# A nanobody against a PadR family regulator

The chemical problem at this site is to satisfy several kinds of surface at once. A glycine- and proline-rich stretch presents exposed backbone and small nonpolar patches, the helices around it carry tyrosines and polar side chains, and a neighbouring strand bears lysines. The target is a PadR family transcriptional regulator from Bacillota, possibly one domain of it, and the binder is a 124-residue nanobody. All structures and binding effects here are inferred by computation, not observed in experiments.

Target sequence: MENNLQKHIPLTETMFLVLFTMLEENYGYKVSQDVEEITNGRIILGPGTLYGAINNLNKKGWIKLVNKDNSGKKVYIATDIGRELVSLEIKRMRNLVLKGEKKVKKEEDYE

Starting nanobody: QVQLVESGGGLVQAGGSLRLSCAASERTDSIDIMGWFRQAPGKEREFVAAILWRPGGPDYADSVKGRFTISRDNNKNTISLQMNSLKPEDTAVYYCAAMHDVGEATSPSDYDHWGQGTQVTVSS

Here is the predicted structure of the unmutated complex.
């Protein structure tokens, strides 16, 4: 099970962030807002990129439509597969961060 | 009920500039996307630009990239379209549109509200 999902990592940054913002129920407008906030303004999604990412995640079964709110807005949440992919991607990035920090710290110690 | 009113159209020579504005009459908290479309005589309405109404970026049709800039002013419930380096091919009625949920920004059928349009004429 986990081995089959490894073939999907690394995720693109946009796909990871959009999927990540849907670990709890979320909707399109708020997803873009959350991504901008998480990245401190570095990533500002346009409508096409946002809609394309949501469609792609939905077709892959990594998110699912849960409901529509009273105004008719679609609400999504990550599936079990989507959640596991977020965890695998975080693990991959954490390992690289830990190794990178050790290398940078060694350089400081020699100076 | 959201009502959209365009302004800023007119006659301009090729190479010139115009700035269109679109005012929303009331509550825009429920709007996710606003956009601009245009329609030349005898042609179908075509996508020009769209922007996420809250924090978010724009998208443009390829034919206007680098020449047109969409922007928003949430305090005034307006969007604008700055049109530079205008060409005779840009001659059309320009329509403001709004969509309540994130959908296909280039598809007119996904938009819930439309303005009445403003004429832009670019002469050679």

Numbering runs sequentially along each chain and follows no antibody scheme. At the outset, the binder's CDR1 touches target Tyr29, Pro47 and Lys73. CDR2 runs along target Leu45 to Gly48 and reaches the helix carrying Ser32 and Gln33, while CDR3 lies between target Tyr51 and the strand bearing Lys73 and Lys74. Each round mutates the best nanobody so far, the reference, and is compared with it.

## CDR3 beside the target's Tyr51

In round 1, the Glu104→Asp variant shows essentially unchanged predicted binding. Both acids rest against target Tyr51, so the contact seems able to spare a methylene. The starting design remains the reference.

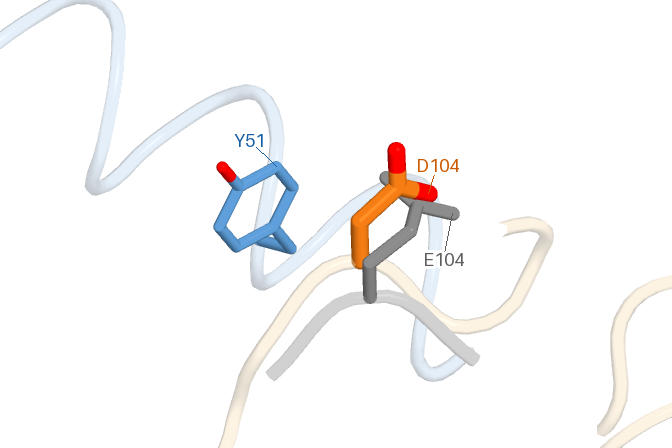
Glu104→Asp beside target Tyr51, with the old side chain gray, the new one orange and target residues blue, as in all the close-ups. Here and below, any dashes link polar atoms that lie close in one sampled model; a bond that most other predictions lack is treated as absent in the text.

Round 2 tries Glu104→Phe, which in this model appears to leave the binder far worse at binding the target. An aromatic ring might seem a natural partner for target Tyr51, but the variant cannot be placed reliably, so there are no new contacts to read. Since either acid serves, the position may prefer negative charge or less bulk. Glu104 stays.

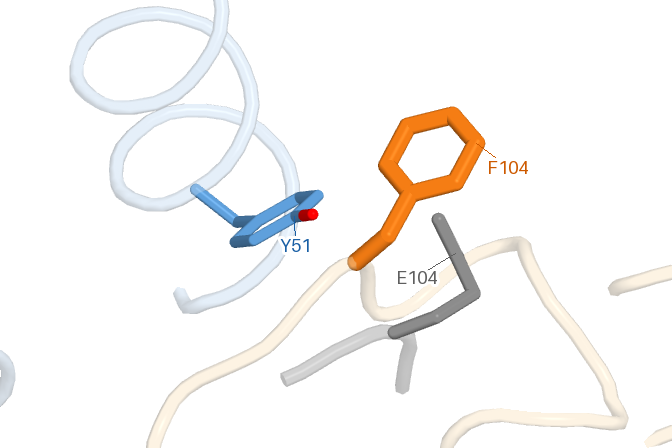
Glu104→Phe near target Tyr51.

## CDR2 along the target's Ser32 to Gly48

In round 3, with Asp59→Val, predicted recognition of the target is much poorer. The aspartate lies against target Gly46 and Pro47 and hydrogen-bonds to the backbone of Gly48. This is the start of a helix, where exposed amides generally welcome a carboxylate. Valine has no acceptor to offer, which may explain why no dependable complex emerges. The mutation is dropped.

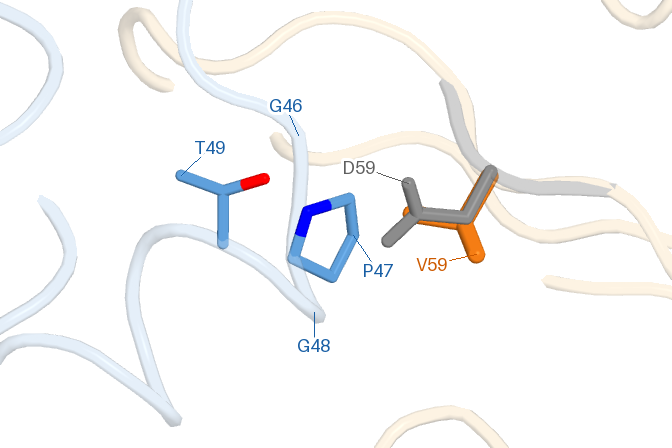
Asp59→Val, laid onto the earlier design's pose, with target Gly46, Pro47, Gly48 and Thr49.

The change in round 4 is Ile51→Leu, and the computed verdict is destabilizing for binding. The isoleucine only grazes target Pro47, and the leucine variant's docking is uncertain. So faint a contact does not explain the loss, and the binder keeps Ile51.

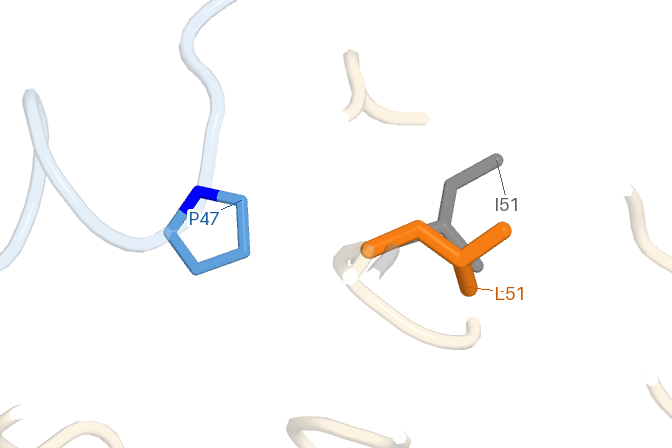
Ile51→Leu near target Pro47.

For round 5, the model suggests that Ile51→Lys leaves affinity lower than before. Again there is no trustworthy placement. With both a close isomer and a charged residue faring worse, I suspect that Ile51 supports the shape of CDR2 from within the nanobody. The reference is unchanged.

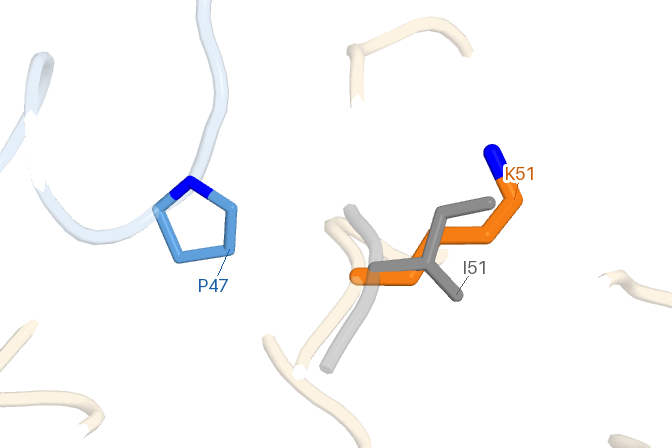
Ile51→Lys near target Pro47.

In round 6, the Pro55→Lys variant shows far better predicted binding. Like the proline, the lysine makes a backbone hydrogen bond to target Ser32 and leans on Gln33, but it also reaches Glu36. A long, positive side chain suits that acidic spot, and removing the proline ring may also let the loop settle. Binder Val102 gains contact with target Tyr29, though binder Arg54 comes close to the like charge of target Lys73. This variant becomes the reference.

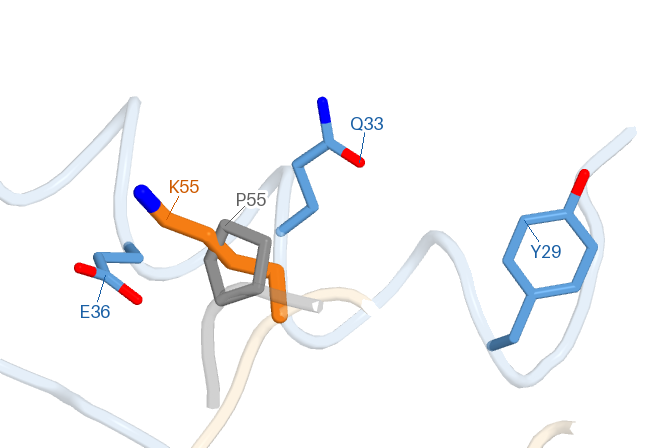
Pro55→Lys with target Tyr29, Gln33 and Glu36.

## Both loops around the target's Pro47

Round 7 combines Leu52→Phe and Gly103→Arg, which in this model appear to leave the binder worse at binding the target. The phenylalanine keeps leucine's contacts with target Gly46, Pro47 and Leu50 and adds Ser32 and Leu45. The arginine, like the glycine, merely brushes target Tyr51.

Elsewhere, binder Arg54 trades its closeness to target Lys73 for a hydrogen bond to Tyr29, and binder Ala105 meets target Pro47. Against that, binder Asp32 leaves target Tyr29, and binder Lys55 loses its bond to target Ser32. This round cannot assign the loss to either mutation, and neither is kept.

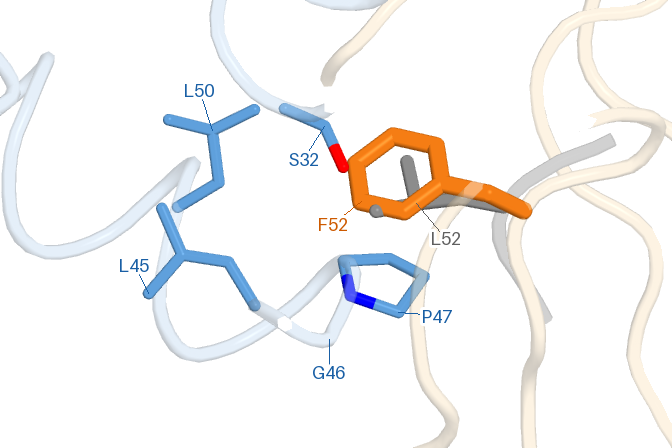
Leu52→Phe with target Ser32, Leu45, Gly46, Pro47 and Leu50.

In round 8, with Ala105→Val, predicted recognition of the target is about the same. Alanine hardly reaches target Pro47, whereas valine sits against both Pro47 and Gly48. However, the backbone bond from binder Lys55 to target Ser32 disappears, perhaps offsetting the gain. The round 6 design remains the reference.

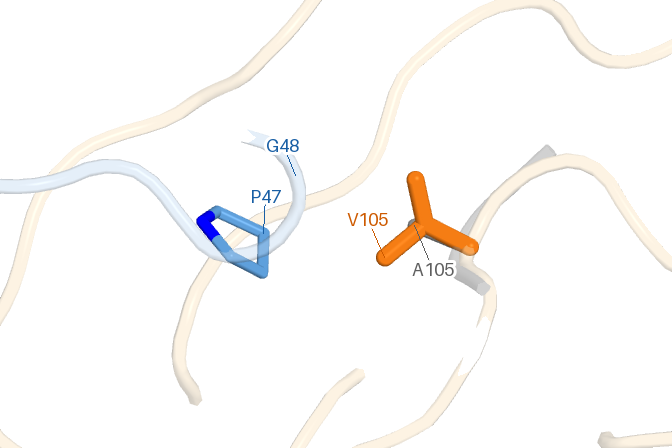
Ala105→Val with target Pro47 and Gly48.

Round 9 pairs Leu52→Phe with Pro58→Ile, and the computed verdict is stabilizing for binding. The aromatic ring covers target Gly46, Pro47 and Leu50 and extends to Tyr29 and Ser32, bridging the two helices. Ile58, like the proline before it, only skims target Gly46 and Pro47.

The loop also adjusts. Binder Lys55 exchanges its backbone bond with target Ser32 for bonds with Tyr29 and Gln33, and no longer rests against Glu36. Binder Ala50 takes up contact with target Pro47 as binder Asp59 gives it up. The gain belongs to the pair for now, and both mutations enter the reference.

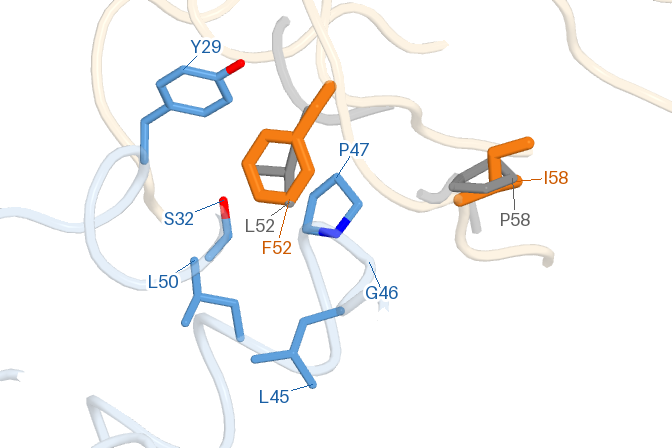
Leu52→Phe and Pro58→Ile with target Tyr29, Ser32, Leu45, Gly46, Pro47 and Leu50.

For round 10, the model suggests that Gly103→Arg leaves affinity about where it was. The arginine makes only glancing contact with target Tyr51 and Lys74, and the salt bridge between binder Asp101 and that lysine is lost. Arginine is thus tolerated on this background, which leaves the round 7 result without a simple explanation. Gly103 stays.

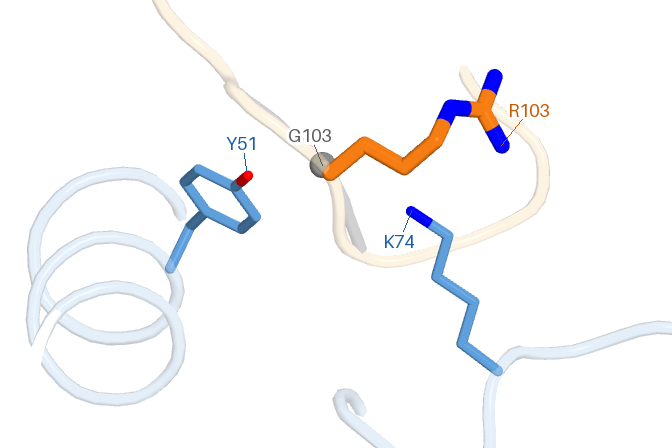
Gly103→Arg near target Tyr51 and Lys74.

In round 11, the variant carrying Ile33→Gln and Asp59→Gln shows far poorer predicted binding. In the reference, binder Ile33 lies on target Pro47, while binder Asp59 hydrogen-bonds to the backbone of target Gly48 and Thr49 and to the threonine side chain. The double mutant has no reliable docked structure. Losing a short carboxylate at the helix start would fit the valine result in round 3, but making Ile33 polar could also be responsible. Both mutations are discarded.

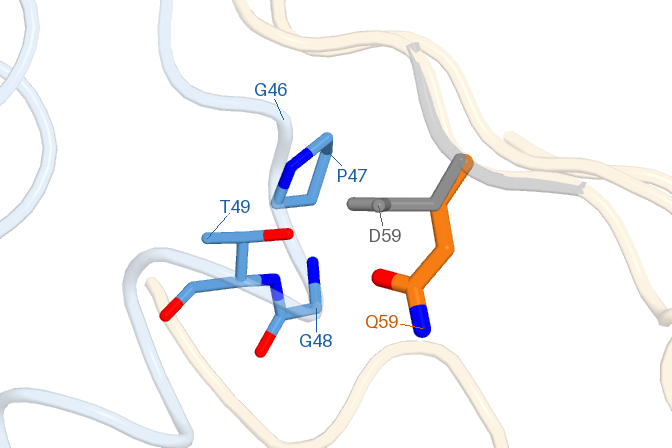
Asp59→Gln, laid onto the earlier design's pose, with target Gly46, Pro47, Gly48 and Thr49.

## The target's lysine strand and its neighbours

Round 12 tries Asp101→Asn, which in this model appears to leave the binder much worse at binding the target. The aspartate lies against target Lys73 and engages Lys74 through both a salt bridge and a hydrogen bond to its backbone. Asparagine stays on Lys73 and bonds to that residue's backbone, but lets go of Lys74. Binder Asp32 also leaves target Tyr29, and binder His100 loses its backbone bond to target Lys73. Since the shape hardly changes, charge is the likely issue. Asp101 is retained.

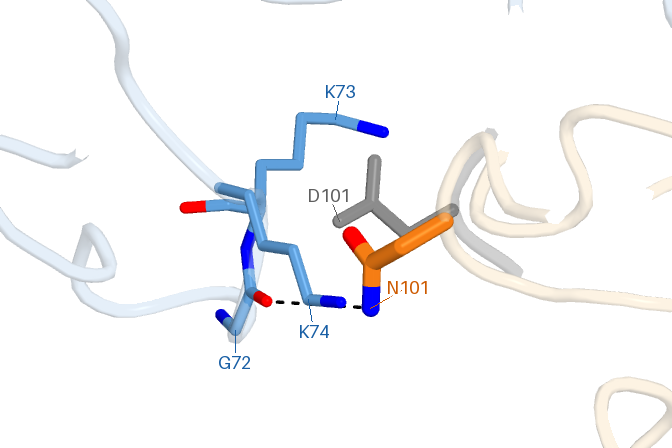
Asp101→Asn with target Gly72, Lys73 and Lys74.

In round 13, with His100→Arg, predicted recognition of the target is far poorer. The histidine's backbone bond to target Lys73 gives way to a bond from the arginine to the backbone of target Ser71. Binder Asp101 loses its contact with target Lys73 and its bond to the Lys74 backbone, turning toward Tyr29 and Tyr51, and binder Asp32 comes off Tyr29. A long cation beside the lysines plausibly pushes CDR3 out of register. The reference keeps His100.

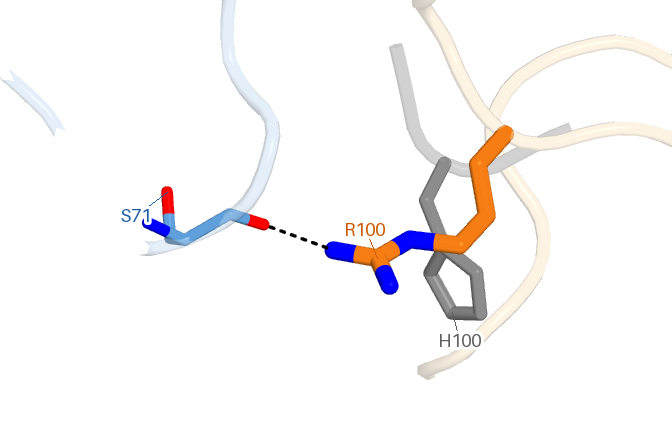
His100→Arg with target Ser71.

The changes in round 14 are Gly57→Ser and Asp101→Ile, and the computed verdict is strongly destabilizing for binding. Binder Gly57 normally makes a main-chain hydrogen bond with target Leu45, possibly in a conformation that favors glycine, and isoleucine cannot reproduce the polar contacts of Asp101 with target Lys74. The variant's position on the target is unresolved, and the two effects cannot be separated. Neither mutation is carried forward.

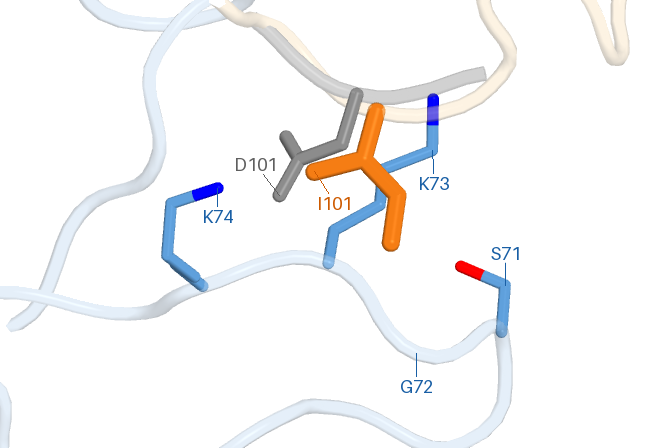
Asp101→Ile, laid onto the earlier design's pose, with target Ser71, Gly72, Lys73 and Lys74.

For round 15, the model suggests that the reversion Phe52→Leu leaves affinity lower than before. Leucine holds target Pro47 and Leu50 but not Tyr29, Ser32 or Gly46. Binder Lys55 also loses its backbone bonds to target Tyr29 and Gln33, along with a salt bridge that it makes to Glu36 in the reference. Extra contacts from binder Asp59 and Asp101 do not compensate. With Ile58 held constant, this isolates a benefit from the ring, which seems to help seat CDR2. Phe52 stays.

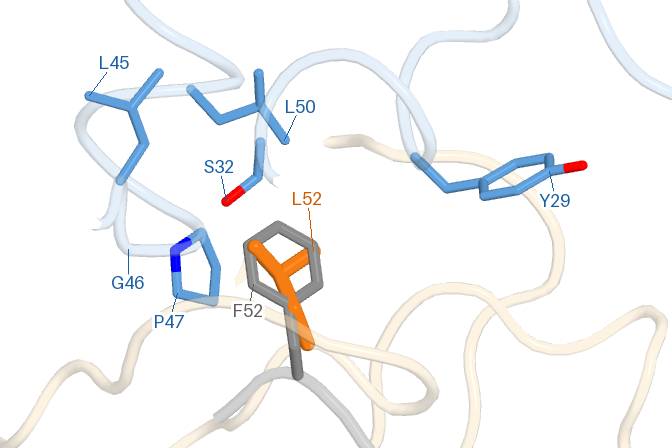
Phe52→Leu with target Tyr29, Ser32, Leu45, Gly46, Pro47 and Leu50.

In round 16, the Asp101→Thr variant shows much poorer predicted binding. Threonine still touches target Lys73 but makes neither polar link to Lys74. Binder Val102 comes away from target Leu50 and Tyr51, and binder Asp32 from Tyr29. Every replacement tried at 101 removes the carboxylate, which appears to anchor its neighbours as well as itself. The mutation is rejected.

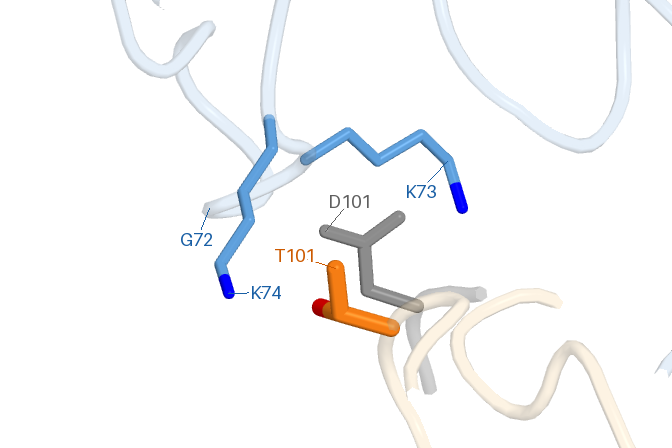
Asp101→Thr with target Gly72, Lys73 and Lys74.

Round 17 tries Gly103→Glu, which in this model appears to leave the binder far worse at binding the target. The glutamate does form a salt bridge with target Lys74, and binder Ile33 and Phe52 gain contact with target Tyr51. But binder Asp101 and His100 lose contacts with target Lys73, and binder Asp32 leaves Tyr29. Because arginine is tolerated here, bulk alone is an unlikely cause. A second acid may compete with Asp101 for the lysine and drag the loop out of place. The reference keeps its glycine.

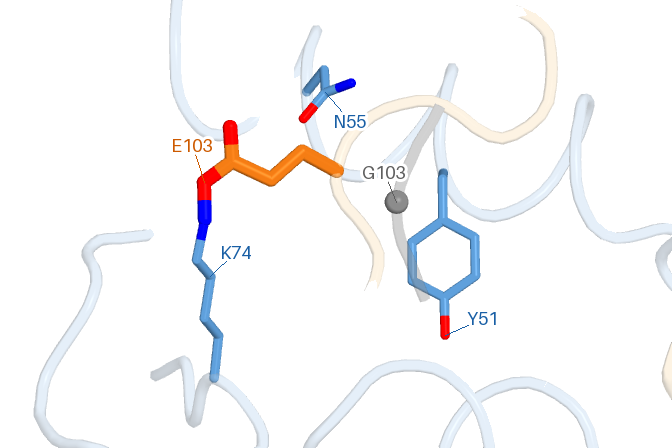
Gly103→Glu with target Tyr51, Asn55 and Lys74.

## CDR3 over the target's Pro47 and Gly48

In round 18, with Ala105→Val on the present reference, predicted recognition of the target is better. Alanine already touches target Pro47 here, and valine extends that cover to Gly48. Binder Ala50 loses contact with target Pro47, and binder His100 loses its backbone bond to target Lys73, so that bond is evidently dispensable. The valine makes the same contacts as in round 8, when it was neutral, so its value seems to depend on the CDR2 that now carries Phe52 and Ile58. This variant becomes the reference.

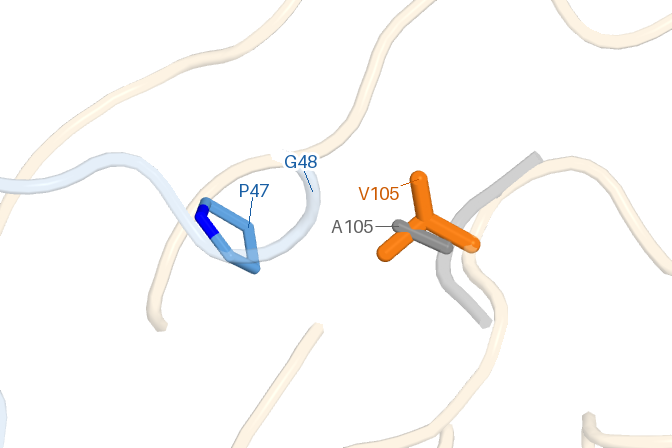
Ala105→Val with target Pro47 and Gly48.

The change in round 19 is Val105→Asn, and the computed verdict is strongly destabilizing for binding. Asparagine finds no lasting contact with the target, and the whole binder shifts. Binder Asp101 swings from target Lys73 toward Tyr51, binder Asp32 leaves target Tyr29, and binder Lys55 loses its bond to target Gln33. A polar amide is probably a poor match for the nonpolar patch that alanine and valine can both occupy. Val105 stays.

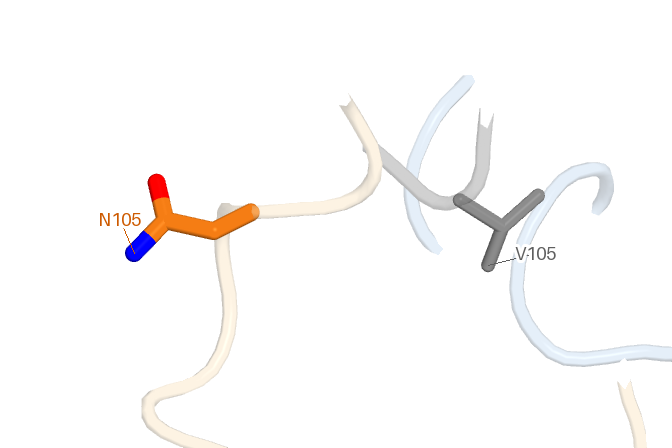
Val105→Asn, with the old binder laid onto the new pose and no target residue close enough to be drawn.

## The assembled interface

The best design overall is the one from round 18, carrying Leu52→Phe, Pro55→Lys, Pro58→Ile and Ala105→Val. Its predicted binding is far better than that of the starting nanobody, and its interface is modelled with confidence.

Final nanobody: QVQLVESGGGLVQAGGSLRLSCAASERTDSIDIMGWFRQAPGKEREFVAAIFWRKGGIDYADSVKGRFTISRDNNKNTISLQMNSLKPEDTAVYYCAAMHDVGEVTSPSDYDHWGQGTQVTVSS

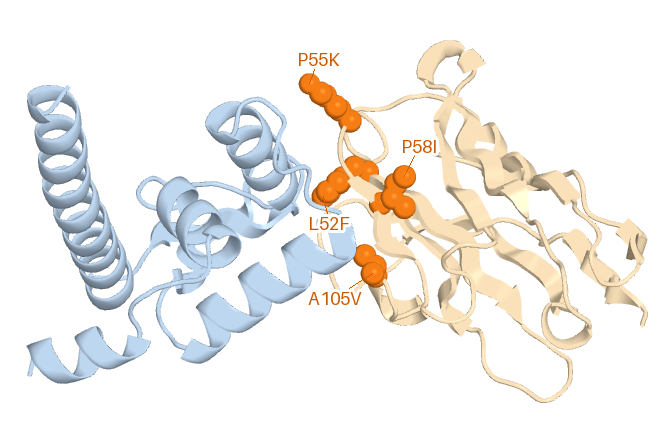
The final complex, with the target pale blue, the binder pale orange and the side chains that differ from the start as orange spheres.

The predictions favor a nonpolar cover over target Pro47 and its neighbours. Binder Ile33 and a small hydrophobic residue at 105, preferably valine in this setting, surround the proline, while the ring of Phe52 spans from it to target Tyr29 and Ser32. Binder Val102 covers target Gly28, Leu50 and Tyr51, although it is never varied. Ile58 comes along with Phe52 and has no demonstrated benefit of its own.

Around that centre, the predictions favor precisely placed charges: binder Asp59 at the helix start formed by target Gly48 and Thr49, binder Asp101 against target Lys73 and Lys74, and binder Lys55 reaching target Glu36. Either acid suits binder position 104. Binder Asp32 pairs with target Lys73 and binder Gly57 with the backbone of target Leu45, though neither is tested alone.

The models argue against neutralizing Asp59 or Asp101, replacing Ile51, or introducing arginine at 100, glutamate at 103, phenylalanine at 104 or asparagine at 105 of the binder. An added contact is favored only when the loops keep their hold on the rest of the site.